The binder covers a mostly helical surface of a response regulator receiver domain-containing protein from Solirubrobacter. One helix offers a largely hydrophobic face, while a neighbouring loop and helix add polar and charged groups.

Target sequence: MPELPSALVVDDDPVSLMLLSAWATGAGLKPATATDGLQAHRILLSGLKPAVIVTDIEMPKLDGHALIKRVRENVALSTIPVIVVSSQPPEDEHEADHWFGKGDSARVTSVLRAVAAAAG

The binder is a nanobody, numbered sequentially rather than by an antibody scheme, and it starts as: QVQLQESGGGLVQAGGSLRLSCKASGIILSRLFVTWYRQAPGKERELVALINVDGKTGTVDSVKGRFTISRDNVQNTVYLEMNNLKPEDTAVYYCNALNLKTADDYWGQGTQVTVSS

Modelled complex:
């Protein structure tokens, strides 16, 4: 059986991680979880090649903006789609591909399904 | 036709308790990922609690120890038990049900909770 593509889901709130993981699962992705941007970055450097990164912004140690910046600056990672899911409104200049609220399940899962389909 | 209906809201004094219900028709809630959100006036909708299809639950830190989510499969209803209510819990409470196989979701219309000091 072919392996499902991975989604790296990043949020410091354990309940939000459950939510993001459920959305990824519903879209046909295998979630890998991180509790902050630093852990997420370490997972990426260890060789995980996710089809998508789903990240909060306000997190300890390394926030979501800093995580995205590191992803975009690393040639091996720079093209991975990044979706922000945050209670904060979108900033005028952000490097995420999409920005949604934590209540936007239908819109988030629609984008994640498209990503999963493209990865297969 | 799928419908979610929240009920059980109302006016309560600080320290009091309420139990909210999210009753479904046209879908089976035990097969769905169910989430409670709340929205206070002038604020963004925020996550409160959730229950996964496997029965695992979670509540956010601001309500941990005070709110409990549960499911009654016979009644096709998800509950939010709210204890030791505080004025900052005042909001409209919404339930959302997500199908993890189809990514379809459904929302209720909300129920008002008002906590007086």
């Amino acid at each position: 059986m072919p392996e499902l593509p991975s989604a790296l889901v990043v949020d410091d709130d354990p309940v939000s991680l459950m939510l993001l993981s459920a959305w990824a699962t519903g879209a046909g992705l295998k979630p890998a979880t991180a509790t902050d941007g630093l852990q997420a970055h370490r997972i990426l450097l260890s060789g995980l090649k996710p089809a998508v990164i789903v990240t909060d912004i306000e997190m300890p140690k390394l926030d979501g903006h800093a995580l995205i910046k590191r992803v975009r600056e690393n040639v091996a990672l720079s093209t991975i789609p990044v979706i922000v899911v945050s209670s904060q409104p979108p900033e005028d200049e952000h490097e995420a591909d999409h920005w949604f609220g934590k209540g936007d399940s239908a819109r988030v899962t629609s984008v994640l399904r498209a990503v999963a389909a493209a990865a297969g | 036709q799928v419908q979610l209906q929240e009920s059980g809201g109302g006016l309560v004094q600080a320290g009091g308790s309420l139990r909210l219900s999210c009753k479904a028709s046209g879908i089976i809630l035990s097969r769905l990922f169910v989430t409670w959100y709340r929205q206070a006036p002038g604020k963004e909708r925020e996550l409160v609690a959730l229950i996964n299809v496997d029965g695992k639950t979670g509540t956010v830190d601001s309500v941990k120890g005070r709110f409990t989510i549960s499911r009654d499969n016979v009644q096709n209803t998800v509950y939010l038990e709210m204890n030791n209510l505080k004025p900052e819990d005042t909001a409209v409470y919404y339930c959302n049900a997500l199908n993890l196989k189809t990514a379809d979701d459904y929302w209720g219309q909300g129920t008002q909770v008002t906590v007086s000091s």

At the outset, binder Phe33, Leu47, Leu50, Val60 and Leu100 lie along the target helix from Val15 to Gly26. Binder Tyr37 hydrogen-bonds to the backbone of target Lys102, and binder Asp105 to target Ser105. All structures and effects on binding are a prediction model's estimates, presumably reasonable but not measured. Every substitution is made in the binder and judged against the baseline, the best design so far.

## Design 1: positions 33 and 58

Q: What does Phe33Trp/Gly58Arg do?

A: It is predicted to be severely damaging. In the baseline, binder Phe33 rests on target Leu19 and Ala22, and binder Gly58 grazes target Val15. With both enlarged, the nanobody cannot be placed reliably. Crowding is plausible, but neither substitution can be singled out.

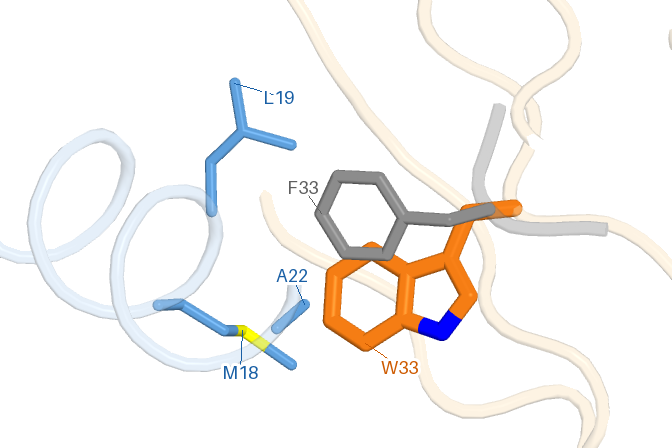
Phe33Trp, with the old side chain gray, the new one orange, and target Met18, Leu19 and Ala22 blue. Each close-up shows one of several predicted models, with close polar atoms joined by dashes; some don't hold up in repeat predictions, and the text doesn't count them.

## Design 2: positions 35 and 100

Q: How does Thr35Ser/Leu100Tyr fare?

A: This pair is also predicted to be very damaging. Binder Thr35 lightly touches target Leu19, while binder Leu100 sits against target Ala22 and Gly26. Trimming one and making the other aromatic leaves no trustworthy complex, so the cause stays open.

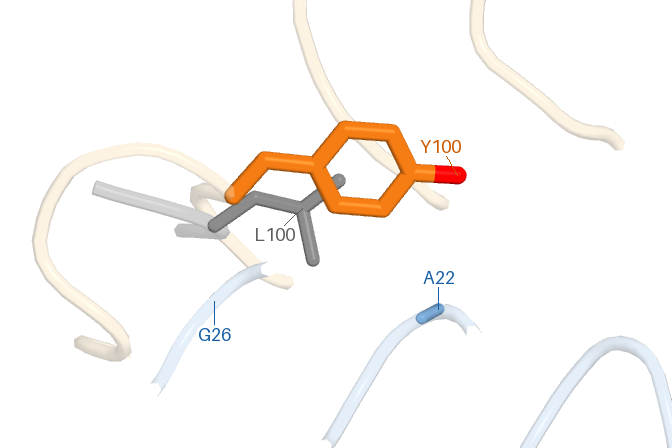
Leu100Tyr beside target Ala22 and Gly26.

## Design 3: position 33

Q: What follows from Phe33Val in CDR1?

A: The substitution is predicted to be advantageous, and this design becomes the baseline. Valine keeps the contact with target Ala22 but gives up Leu19. Binder Leu98 gains target Trp23 and binder Leu47 gains target Ser16, while binder Leu50 leaves target Val15. The smaller side chain may let its neighbours settle differently on the helix.

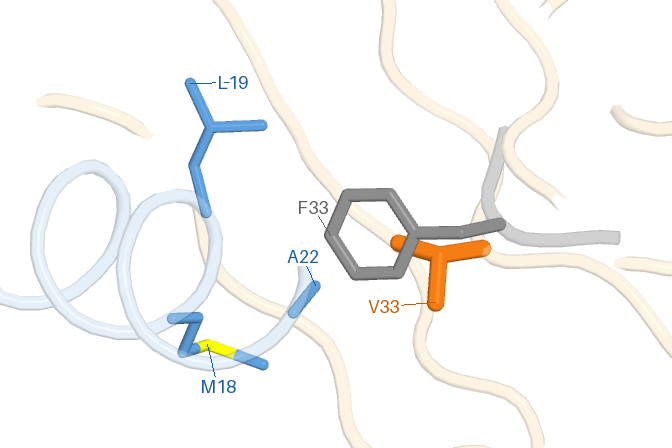
Phe33Val with target Met18, Leu19 and Ala22.

## Design 4: position 101

Q: Does Lys101Val in CDR3 make a difference?

A: It is predicted to be damaging, so lysine stays. Either side chain only brushes target Gly26, and the contacts do not explain the loss.

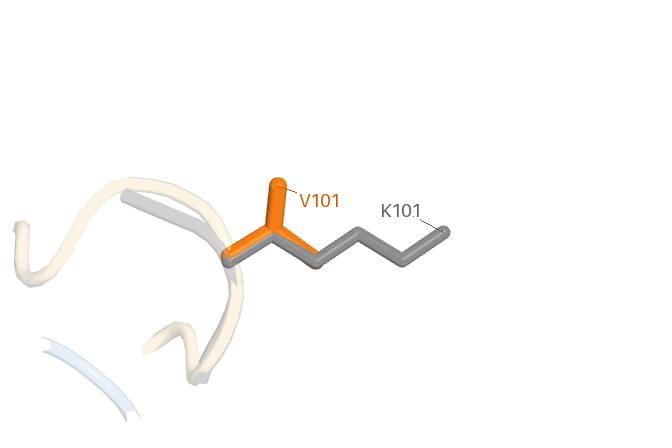
Lys101Val, with no target residue near enough to draw.

## Design 5: positions 50 and 102

Q: What happens with Leu50Met/Thr102Val?

A: The predicted effect is damaging. Methionine adds target Val15 to leucine's contacts with Met18 and Leu19, but binder residue 102 loses its backbone hydrogen bond to target Arg113. Binder Val33 and Leu98 also leave target Ala22 as new contacts form around target Ser105. The interface may shift at a net cost.

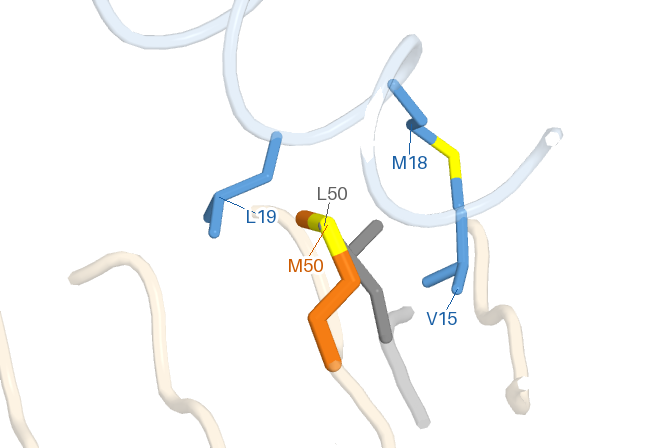
Leu50Met against target Val15, Met18 and Leu19.

## Design 6: position 33

Q: How does one extra carbon, Val33Ile, play out?

A: It is predicted to be strongly damaging. Valine packs against target Ala22, whereas isoleucine hardly reaches it. Size alone is an unlikely explanation, since the larger phenylalanine packs here too, so shape may matter.

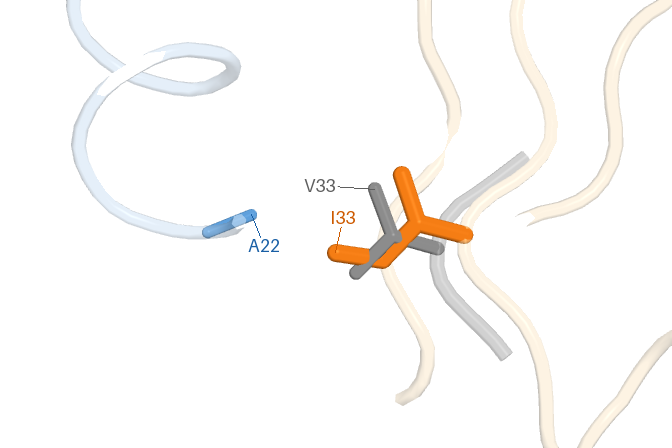
Val33Ile next to target Ala22.

## Design 7: positions 50 and 58

Q: What comes of Leu50Met/Gly58Ala in CDR2?

A: The pair is predicted to be highly damaging. Both new side chains pack against target Val15, yet binder Val33 and Leu98 lose target Ala22, and binder Thr102 loses its bond to target Arg113. As in the other Met50 design, added hydrophobic contacts apparently fail to replace those lost.

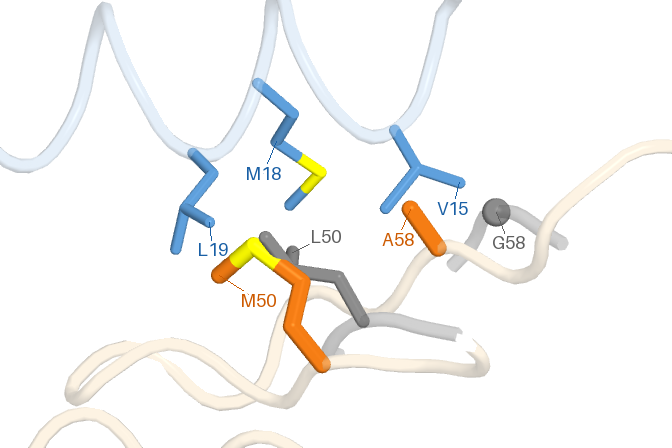
Leu50Met/Gly58Ala with target Val15, Met18 and Leu19.

## Design 8: position 58

Q: What does Gly58Met do by itself?

A: It is predicted to be severely damaging. Glycine skims target Val15 and Met18, and with methionine no dependable binding arrangement emerges. This position may lack room for a side chain, or need a backbone shape that glycine adopts most easily.

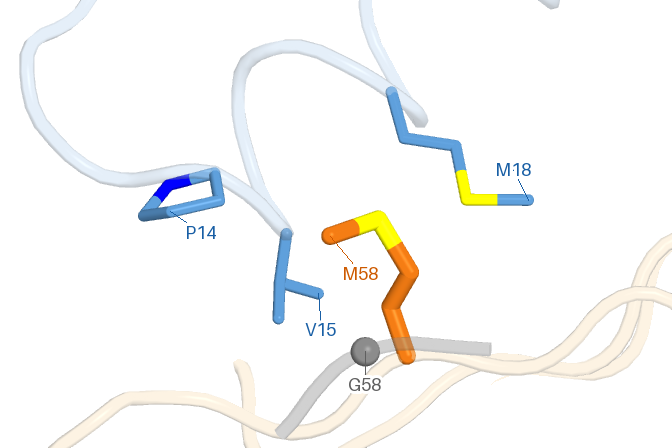
Gly58Met near target Pro14, Val15 and Met18.

## Design 9: positions 58 and 98

Q: And Gly58Ile/Leu98Thr?

A: Again the prediction is very damaging. Isoleucine adds bulk near target Val15 and Met18, while the shorter, polar threonine replaces a leucine lying on target Ala22 and Trp23. The resulting complex is too uncertain to read, and either substitution could be responsible.

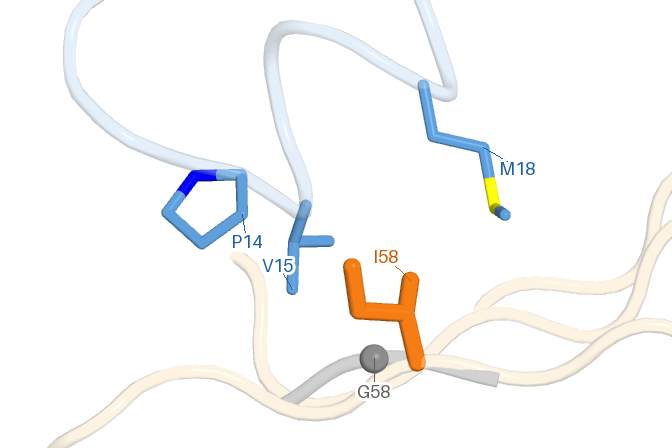
Gly58Ile near target Pro14, Val15 and Met18.

## Design 10: position 98

Q: What is the effect of Leu98Lys alone?

A: It is predicted to be strongly damaging. Leucine covers target Ala22 and Trp23, whereas the lysine variant has no reliable placement. A likely reason is the cost of stripping water from a charged group to set it on a nonpolar patch.

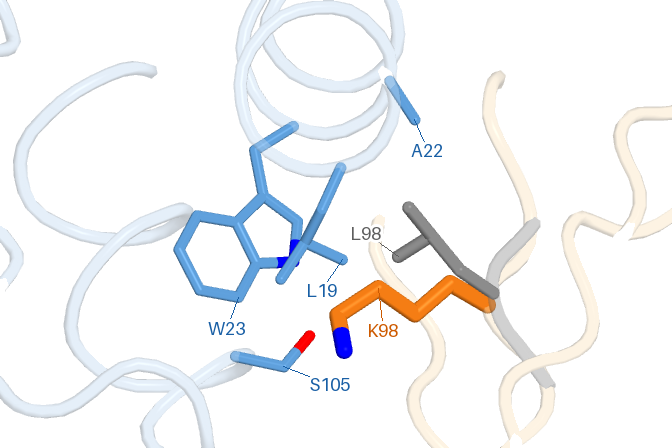
Leu98Lys laid onto the baseline's pose, with target Leu19, Ala22, Trp23 and Ser105.

## Design 11: position 52

Q: How does the more hydrophobic Asn52Leu fare?

A: The substitution is predicted to be damaging. Leucine packs against target Met18, which asparagine only grazes. However, binder Val33 and Leu98 come off target Ala22, and binder Thr102 loses its bond to target Arg113. A good local match may thus disturb the wider fit.

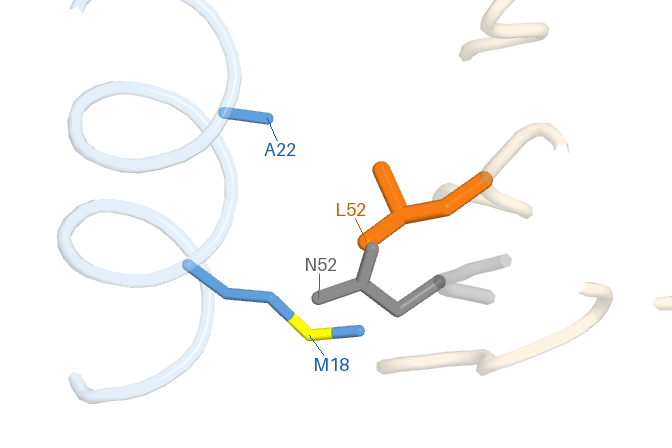
Asn52Leu with target Met18 and Ala22.

## Design 12: positions 57 and 103

Q: What if two methyl groups go, in Thr57Ser/Ala103Gly?

A: This is predicted to be advantageous, and both substitutions join Val33 in the baseline. Binder residue 57 still just brushes target Met18. Binder Ala103 lies against target Gly26 and Thr109, whereas glycine uses its backbone to hydrogen-bond with the backbone of target Gly26 and with target Arg113. Binder Asp104 also gains a salt bridge to that arginine. Glycine may let CDR3 approach more closely, though its share cannot be separated from serine's.

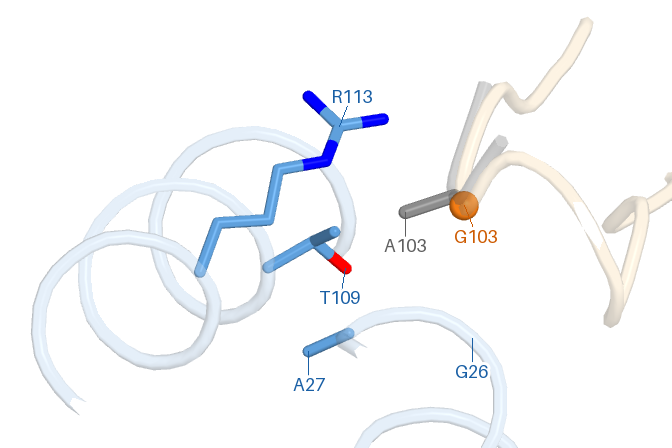
Ala103Gly among target Gly26, Ala27, Thr109 and Arg113.

## Design 13: positions 58 and 100

Q: Where does Gly58Ala/Leu100Gly lead?

A: The predicted result is highly damaging. Alanine packs against target Pro14 and Val15, where glycine makes little contact. Binder residue 100 trades packing on target Ala22 and Thr25 for a backbone hydrogen bond with target Gly26, and binder Gly103 loses its bond to target Arg113. Either the added methyl or the missing leucine could be the cause.

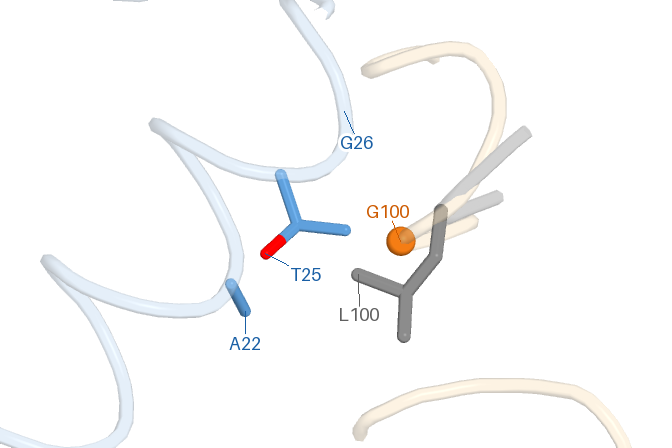
Leu100Gly with target Ala22, Thr25 and Gly26.

## Design 14: positions 50 and 56

Q: What about Leu50Tyr/Lys56Arg?

A: Together they are predicted to be severely damaging. Binder Leu50 rests on target Met18 and Leu19, while binder Lys56 scarcely meets target Met18. The variant gives no credible complex. Tyrosine may be too bulky or polar here, but it is not tested alone.

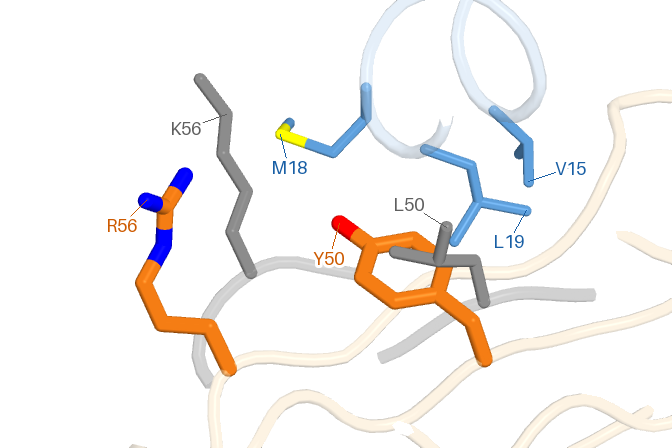
Leu50Tyr/Lys56Arg with target Val15, Met18 and Leu19.

## Design 15: positions 98 and 103

Q: How does the nanobody respond to Leu98Val/Gly103Leu?

A: The pair is predicted to be very damaging. The shorter valine gives up leucine's packing on target Ala22 and Trp23. Binder Leu103 lies against target Gly26, Ala27, Thr109 and Arg113, but glycine's backbone hydrogen bonds disappear, as does binder Asp104's salt bridge. The new packing seems a poor exchange for these losses.

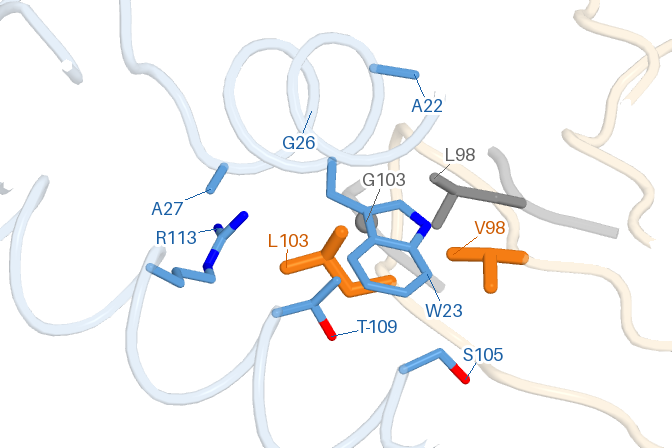
Leu98Val/Gly103Leu with target Ala22, Trp23, Gly26, Ala27, Ser105, Thr109 and Arg113.

## Design 16: positions 33 and 105

Q: What does Val33Phe/Asp105Glu bring?

A: It is predicted to be advantageous and becomes the baseline. Phenylalanine spans target Met18, Leu19 and Ala22, where valine covers only Ala22, and glutamate keeps aspartate's hydrogen bond to target Ser105. Binder Leu50 regains target Val15 as binder Leu47 leaves it, and binder Tyr37 loses its contacts with target Lys102. Since valine is favored in design 3, either the preference at position 33 depends on context or glutamate supplies the gain.

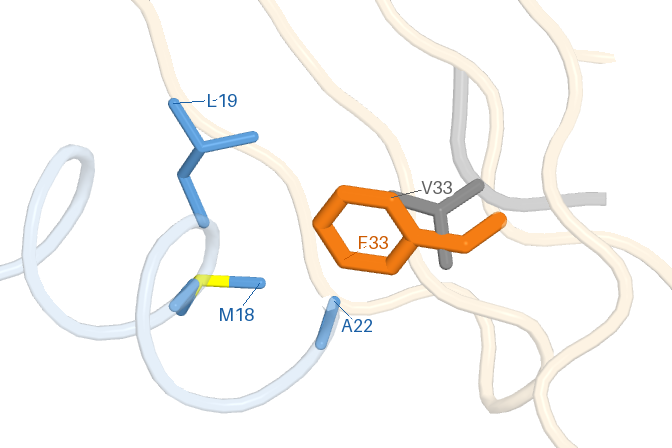
Val33Phe against target Met18, Leu19 and Ala22.

## What this target asks of a binder

Design 16 is the best overall, with a confidently modelled interface and a large predicted advantage over the start. Its net change is Thr57Ser/Ala103Gly/Asp105Glu.

Final sequence: QVQLQESGGGLVQAGGSLRLSCKASGIILSRLFVTWYRQAPGKERELVALINVDGKSGTVDSVKGRFTISRDNVQNTVYLEMNNLKPEDTAVYYCNALNLKTGDEYWGQGTQVTVSS

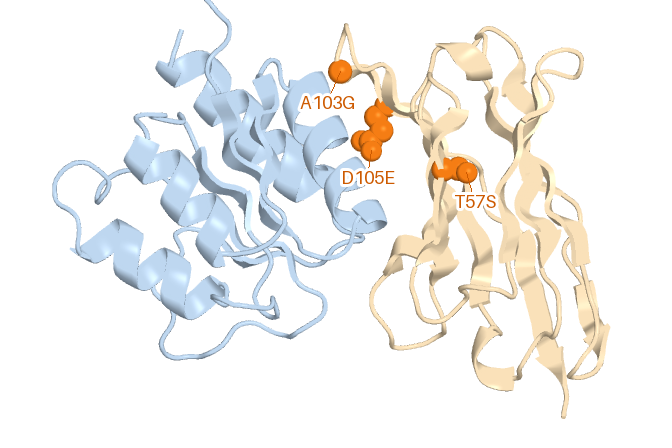
The final complex, with the target pale blue, the binder pale orange, and the side chains that differ from the start as orange spheres.

The predictions favor well-fitted hydrophobic side chains along the target helix. Binder Leu47 and Leu50 cover target Val15, Met18 and Leu19 between them, while binder Leu98 and Leu100 cover target Ala22, with Leu98 also reaching target Trp23. Binder position 33 suits phenylalanine or valine, perhaps depending on its surroundings.

At the polar edge, the favored design has glycine at binder position 103, offering its backbone to target Arg113, and an acidic residue at binder position 105, hydrogen-bonding to target Ser105. Binder Ser57, Gly103 and Glu105 each arrive in a pair, so their separate value is unknown.

The predictions argue for keeping binder Gly58, since every design that replaces it fares far worse. They also disfavor Val33Ile, Leu98Lys and Lys101Val, as well as extra hydrophobic contact that comes at the expense of packing on target Ala22 and hydrogen bonding to target Arg113.